Mutations at the interface of an antibody Fv with a tryptophan synthase subunit beta-like protein

The starting design is a 232-residue antibody Fv that sits against a largely helical surface of its target, a tryptophan synthase subunit beta-like protein from Pseudomonadota, or possibly one domain of it. All structures and binding effects described here are computed, not measured.

Target: MPYVKRDPDGSIVAVSQSPTDGCSESLDPGDPQLRQFLGALSSGRSELQASDQAFVRVLEDVVDLLIDKGVILFTELPGSAQEKIMLRQRLRSELGSALDLLGDD

Starting design: VH: QVQLQQSGAELVKPGASVKLSCKASGYAFTYYFMHWVKQRPGQGLEWIGEIYPFDGYTNYNQIFEGKATLTVDKSSTTAYLQLSSLTSEDSAVYYCARSRGYGRGFDYWGQGTSVTVSS VL: DIVMTQSPSSLTVTAGEKVTMTCKSSQSLYSEEYERNLVTWYQQIPGQPPKLLIYWASTRYSGVPDRFTGSGSGTDFTLTISSVQAEDLAVYYCQNNLSGLYTFGVGTKLELK

Binder residues carry the prefix H: or L: for the heavy or light chain, and target residues carry none. Numbering runs sequentially along each chain and follows no antibody scheme.

In CDR-H1, H:A28 and H:Y31 lie against F74. CDR-H2 follows a target helix, with H:Y52 and H:F54 on M86, H:D55 salt-bridged to R90, and H:E50 and H:N59 hydrogen-bonded to S93 and S97. In CDR-H3, H:R100 pairs with D64. The light chain adds a salt bridge from L:E33 to R92 and rests L:L101 against D100.

Trial 1. Judged against the starting design, the H:R104->K variant's predicted hold on the target is firmer. The CDR-H3 arginine only grazes the acidic cluster of D61, D64 and D68, whereas lysine forms a salt bridge with D64. H:Y102 also settles against E60 and D64, although H:Y31 and H:Y52 each lose a hydrogen bond. Since the charge is unchanged, the gain probably comes from its placement. This variant becomes the incumbent, the best design so far and the basis for further mutation.

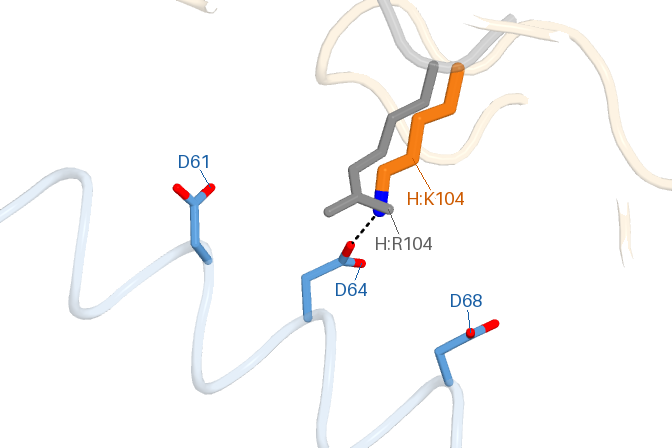
H:R104->K beside D61, D64 and D68, with the old side chain in gray, the new one in orange and target residues in blue. The close-ups each come from a single predicted structure, whose polar contacts are dashed; the description keeps to bonds found in a majority of the models.

Trial 2. The binder with H:Y57->H is a weaker predicted hit than the incumbent. The CDR-H2 tyrosine lies across R90, S93 and E94, while histidine reaches only R90 and E94. Packing of H:Y102 on E60 and of L:E33 on R57 is also lost. The smaller, more polar ring may cover this stretch of helix less well.

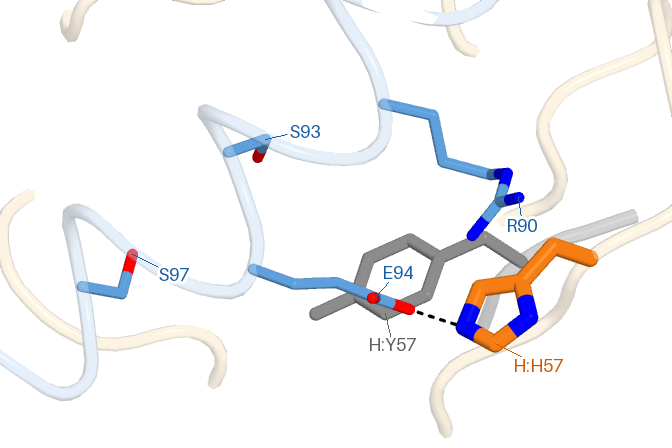
H:Y57->H with R90, S93, E94 and S97.

Trial 3. The H:Y57->W variant is predicted to bind about as tightly as the incumbent. Tryptophan preserves the contacts with R90, S93 and E94, suggesting that either large aromatic ring can cover this surface. Nearby, H:Y52 gains a hydrogen bond to Q89 while H:E50 loses its bond to S93. With no net advantage, tyrosine stays.

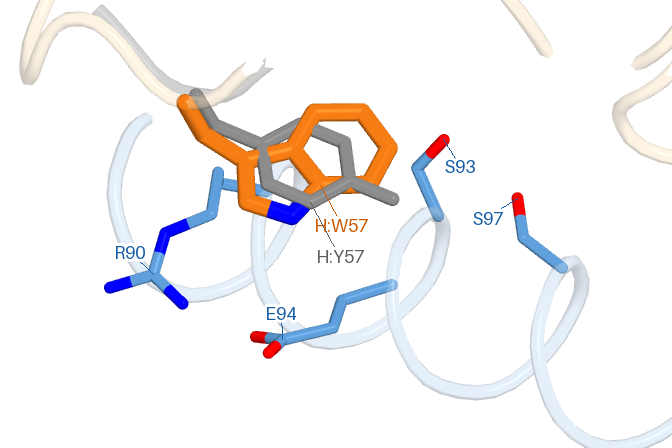
H:Y57->W with R90, S93, E94 and S97.

Trial 4. Relative to the incumbent, H:D55->Q + L:L101->Y is expected to make the Fv a far poorer binder. Beforehand, H:D55 packs and pairs with R90, and L:L101 in CDR-L3 touches D100. The variant cannot be placed reliably on the target, so its contacts are unknown. Removing the charge opposite R90 is a plausible cause, but the effects of the two mutations cannot be separated.

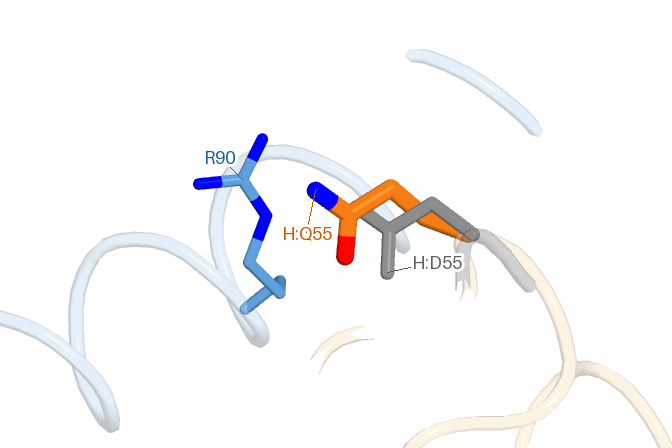
H:D55->Q near R90, with the variant laid onto the earlier design's pose.

Trial 5. The modelled hold of the H:Y32->V + H:F54->L variant is much looser than the incumbent's. H:Y32 in CDR-H1 only brushes I67, whereas H:F54 lies on E83, M86 and L87. Both rings give way to smaller aliphatic groups, and no dependable pose emerges. The damage could reflect lost hydrophobic contact, altered loop shape or both.

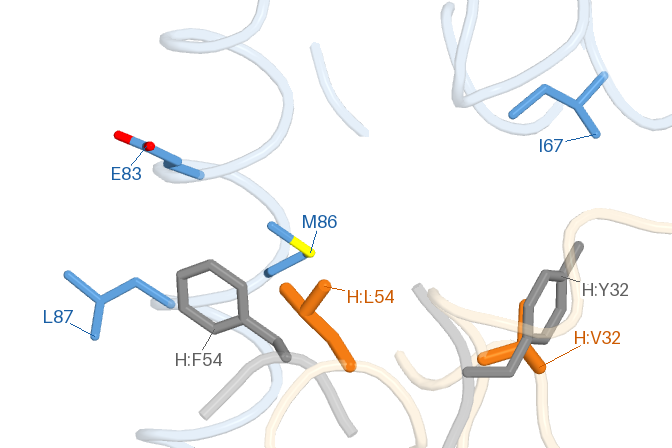
H:Y32->V + H:F54->L with I67, E83, M86 and L87.

Trial 6. With H:D55->E, the binder is computed to be a weaker hit than the incumbent. Glutamate keeps the salt bridge to R90 but loses aspartate's packing against it, and new CDR-H3 contacts with D64 and R57 do not compensate. Charge alone seems insufficient, and the shorter acid probably fits the spacing better.

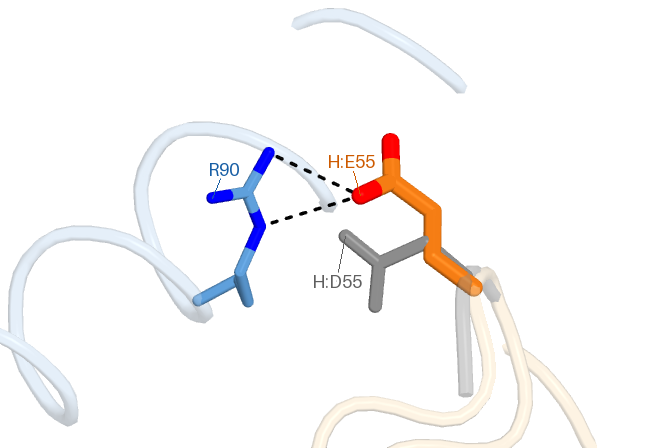
H:D55->E beside R90.

Trial 7. The complex with the H:Y102->F variant is predicted to be about as tight as the incumbent's. This CDR-H3 tyrosine touches E60, D64 and Q89, while phenylalanine keeps D64 and exchanges the others for R57. The hydroxyl appears dispensable, but its removal brings no benefit and is not carried forward.

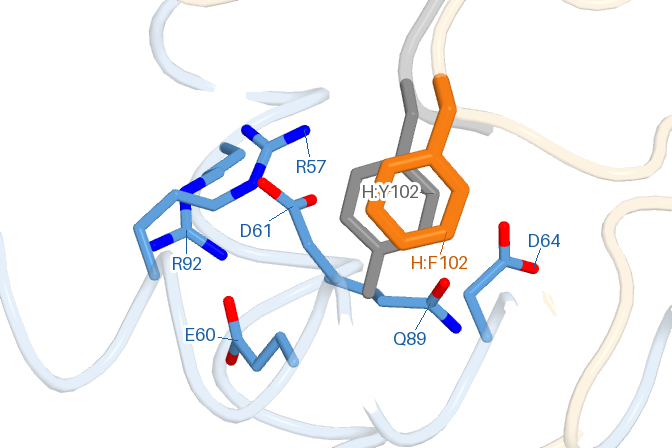
H:Y102->F among R57, E60, D61, D64, Q89 and R92.

Trial 8. H:F54->M + L:E33->Y makes the Fv a far poorer predicted binder than the incumbent. The pair removes both the ring lying on E83, M86 and L87 and the CDR-L1 carboxylate that bridges R57 and R92. No trustworthy arrangement of the complex results. Methionine is more flexible than phenylalanine and tyrosine is uncharged, so either mutation could be responsible.

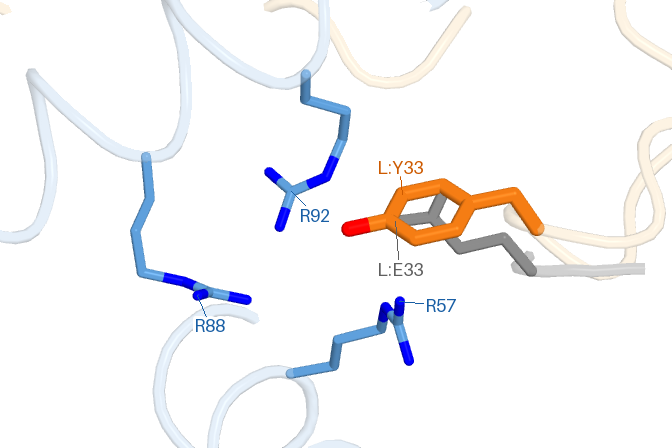
L:E33->Y near R57, R88 and R92, with the variant superposed on the earlier design's pose.

Trial 9. Judged against the incumbent, the H:D55->N variant's computed hold is much looser. Asparagine is nearly the size and shape of aspartate but cannot form a salt bridge with R90, and the binder's position becomes uncertain. Because this conservative mutation is made alone, it points strongly to a need for the negative charge.

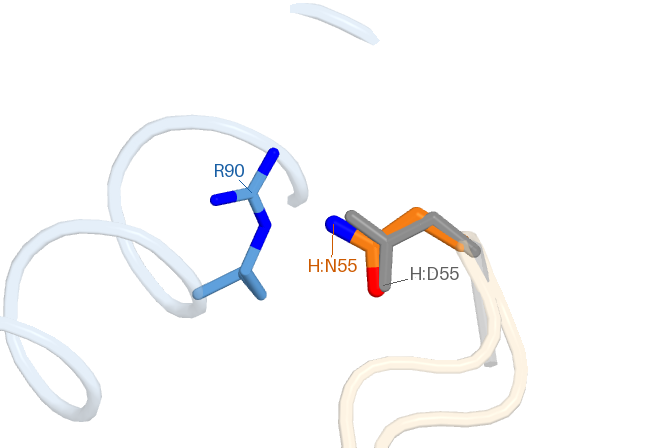
H:D55->N near R90, with the variant laid onto the earlier design's pose.

Trial 10. The binder carrying H:Y52->W + H:Y102->W is predicted to be a much weaker hit than the incumbent. H:Y52 lies against M86, Q89 and R90 and hydrogen-bonds to the M86 backbone, while H:Y102 meets E60, D64 and Q89. The bulkier indoles may crowd one or both sites, but there is no reliable model of the variant complex to confirm this.

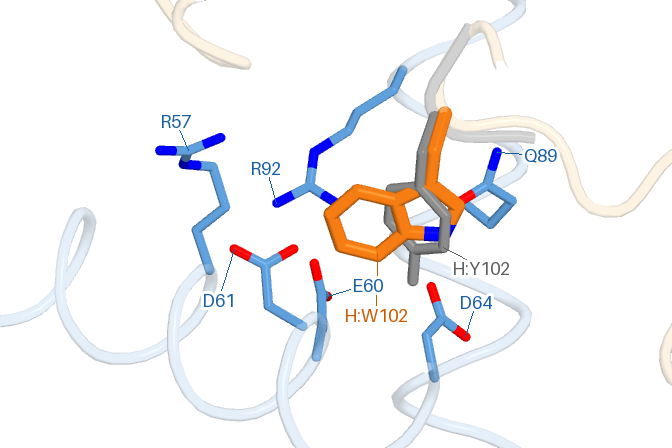
H:Y102->W among R57, E60, D61, D64, Q89 and R92.

Trial 11. The H:Y102->R variant is expected to bind about as tightly as the incumbent. Arginine keeps the packing on E60, gives up that on D64 and Q89, and forms salt bridges with E60 and D61. H:K104 also gains a bridge to D68. However, the new positive charge lies close to R57, and this repulsion, together with the cost of desolvating charged groups, may cancel the gains. Tyrosine is retained.

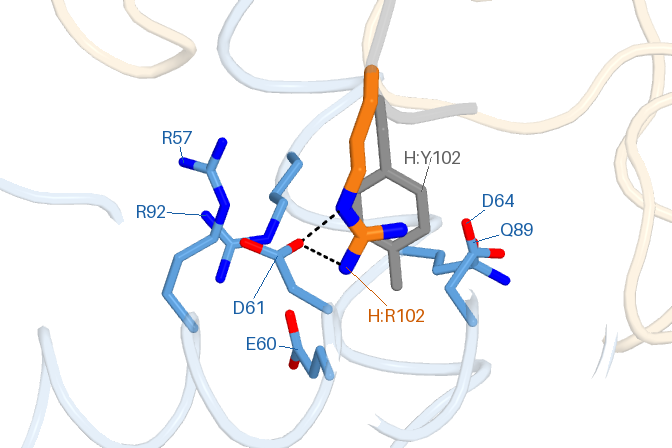
H:Y102->R among R57, E60, D61, D64, Q89 and R92.

Trial 12. Relative to the incumbent, H:G101->T gives a roughly equivalent predicted binder. This CDR-H3 glycine scarcely reaches Q89, whereas threonine packs against it. H:Y31 gains contacts with D64 and Q89, but H:Y102 loses those with E60 and Q89. Contact seems to be redistributed more than added, and glycine stays.

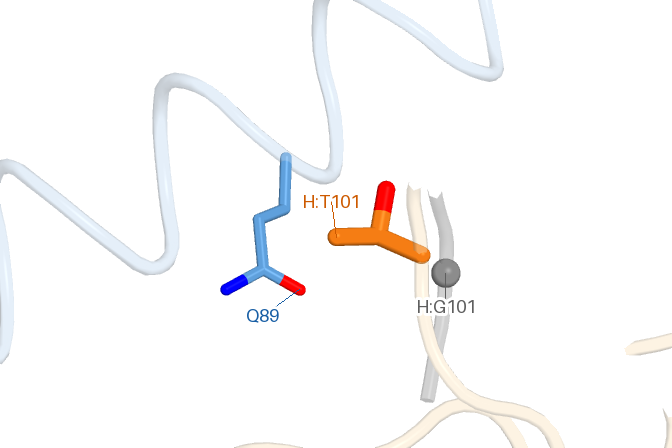
H:G101->T beside Q89.

Trial 13. The H:E50->Y + H:R100->M variant has a looser predicted hold than the incumbent. Tyrosine gives up glutamate's hydrogen bond to S93 and only skims E94. Methionine forfeits arginine's salt bridges to D64 and D68 for a marginal touch on Q89, and H:N59 loses its bond to S97. Both mutations trade defined polar interactions for slight contact, so neither can be singled out.

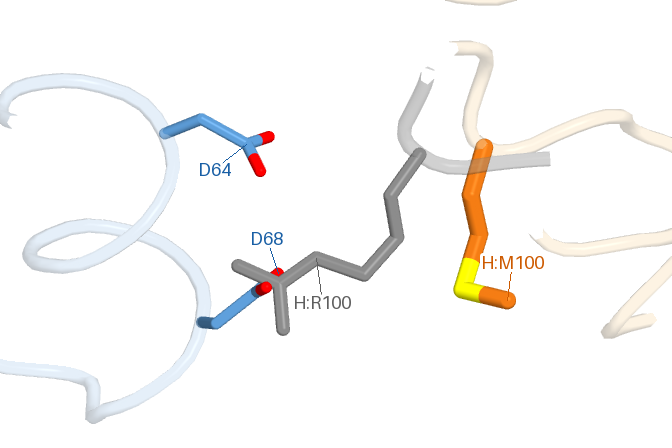
H:R100->M with D64 and D68.

Trial 14. The binder with L:E33->A is modelled as a weaker hit than the incumbent. Glutamate's salt bridges to R57 and R92 disappear, leaving a backbone hydrogen bond to R57. H:E50 and H:Y102 also lose contacts, while H:Y31 and H:Y52 gain hydrogen bonds. The result suggests that an acid between these target arginines is valuable.

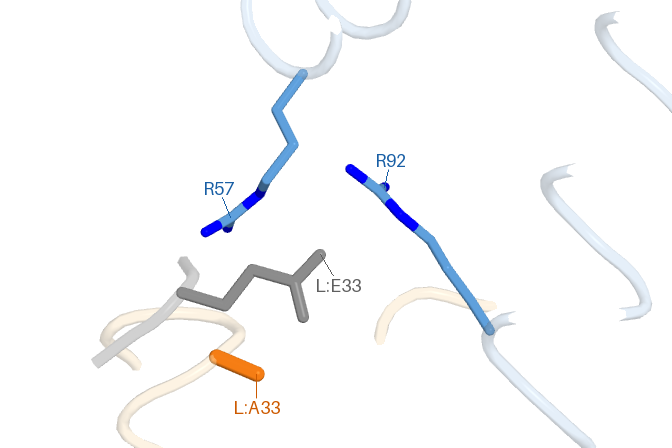
L:E33->A with R57 and R92.

Trial 15. The H:D55->L variant is predicted to bind far less tightly than the incumbent. Leucine offers R90 a nonpolar surface in place of a counter-charge, and no well-defined pose is found. As asparagine fares similarly and glutamate suffers less, charge appears to matter most here, with length second.

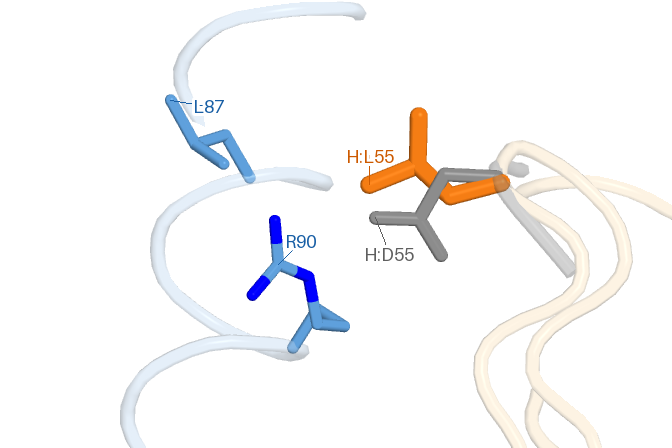
H:D55->L near L87 and R90, with the variant superposed on the earlier design's pose.

Trial 16. H:G101->A leaves the Fv about equivalent to the incumbent in computed binding. Like glycine, alanine stays at the margin of contact, just reaching D64 as well as Q89. H:Y52 gains a hydrogen bond to Q89 as H:Y102 loses its packing there. As with threonine, a small side chain seems tolerated without benefit, and the incumbent is unchanged.

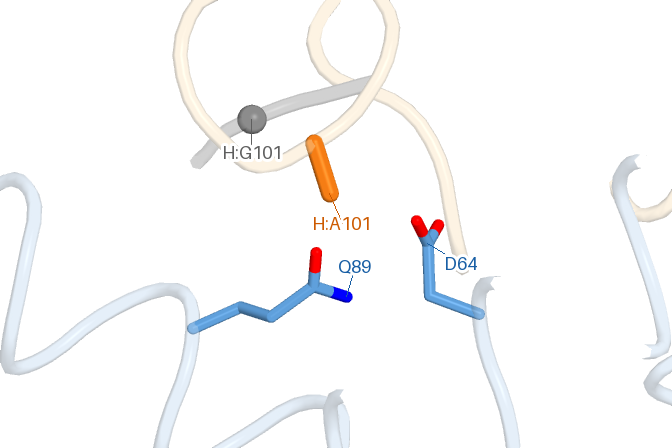
H:G101->A with D64 and Q89.

Trial 17. Judged against the incumbent, the H:A28->D + L:L101->R variant's predicted hold is firmer. Where alanine touches only F74, aspartate also reaches the loop residue L73 and hydrogen-bonds to the F74 backbone. Where leucine merely rests on D100, arginine forms a salt bridge with it and extends along G96 and L99. Elsewhere, H:Y31 regains its bond to D64, H:F54 exchanges L87 for F74, and H:D55 loses its packing on R90. Each mutation adds a plausible polar anchor, but their shares of the gain are unknown. Both are carried forward in the new incumbent.

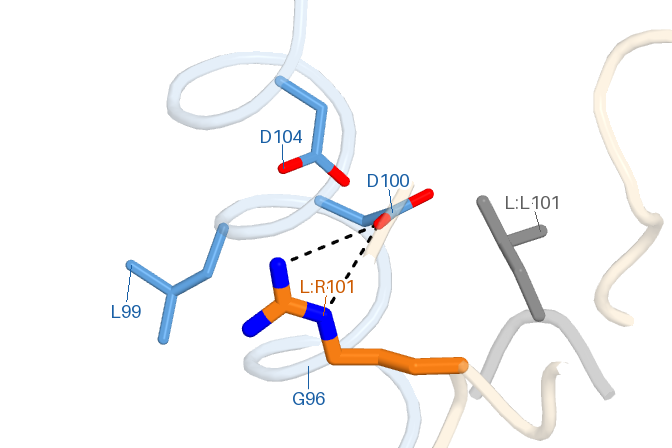
L:L101->R with G96, L99, D100 and D104.

Trial 18. With H:Y52->L, the binder is a stronger predicted hit than the incumbent. Tyrosine at this stage packs against M86 and Q89, without its earlier hydrogen bonds, and leucine retains only M86. The contacts do not explain the improvement, although a compact nonpolar group may sit more easily beside methionine. The mutation is kept.

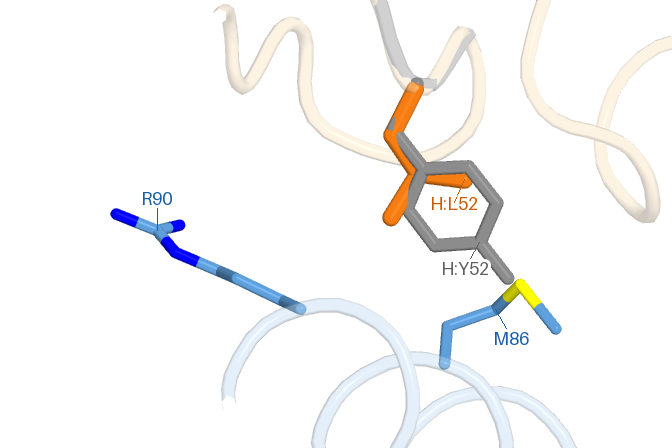
H:Y52->L with M86 and R90, the old binder being laid onto the new pose.

The best design overall combines H:A28->D + H:Y52->L + H:R104->K + L:L101->R. It is predicted to bind far better than the starting design, and its interface is modelled with confidence.

Final design: VH: QVQLQQSGAELVKPGASVKLSCKASGYDFTYYFMHWVKQRPGQGLEWIGEILPFDGYTNYNQIFEGKATLTVDKSSTTAYLQLSSLTSEDSAVYYCARSRGYGKGFDYWGQGTSVTVSS VL: DIVMTQSPSSLTVTAGEKVTMTCKSSQSLYSEEYERNLVTWYQQIPGQPPKLLIYWASTRYSGVPDRFTGSGSGTDFTLTISSVQAEDLAVYYCQNNLSGRYTFGVGTKLELK

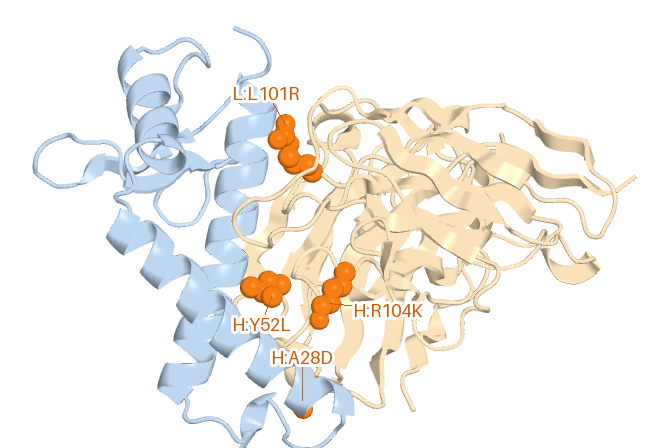
The whole final complex, with the target in pale blue, the binder in pale orange and the side chains that differ from the start as orange spheres.

For this target, the predictions favor a binder that answers each charged patch with a well-placed opposite charge. The clearest preference is for aspartate at H:55, facing R90. Glutamate is favored at L:33, where it finally pairs with R88 and R92 and lies against R57. H:R100 and H:K104 meet the acidic patch at D64 and D68. L:R101 pairs with D100 and H:D28 bonds to the F74 backbone, though these two are supported only jointly.

Between the charges, the predictions favor nonpolar cover of F74 and M86 by H:Y31 and H:F54, with a compact leucine at H:52 also on M86. A large aromatic ring suits H:57, beside the hydrogen bonds that H:E50 and H:N59 make to the target's serines. H:101 accepts alanine or threonine and H:102 accepts phenylalanine or arginine, so added contacts do not by themselves improve predicted binding.

The predictions disfavor neutralizing H:D55 most clearly, and to a lesser degree lengthening it, removing the acid at L:33 or placing histidine at H:57. Replacing H:F54, giving up the polar contacts of H:E50 and H:R100, and introducing tryptophan at H:52 and H:102 also warrant caution, although that evidence comes only from paired mutations.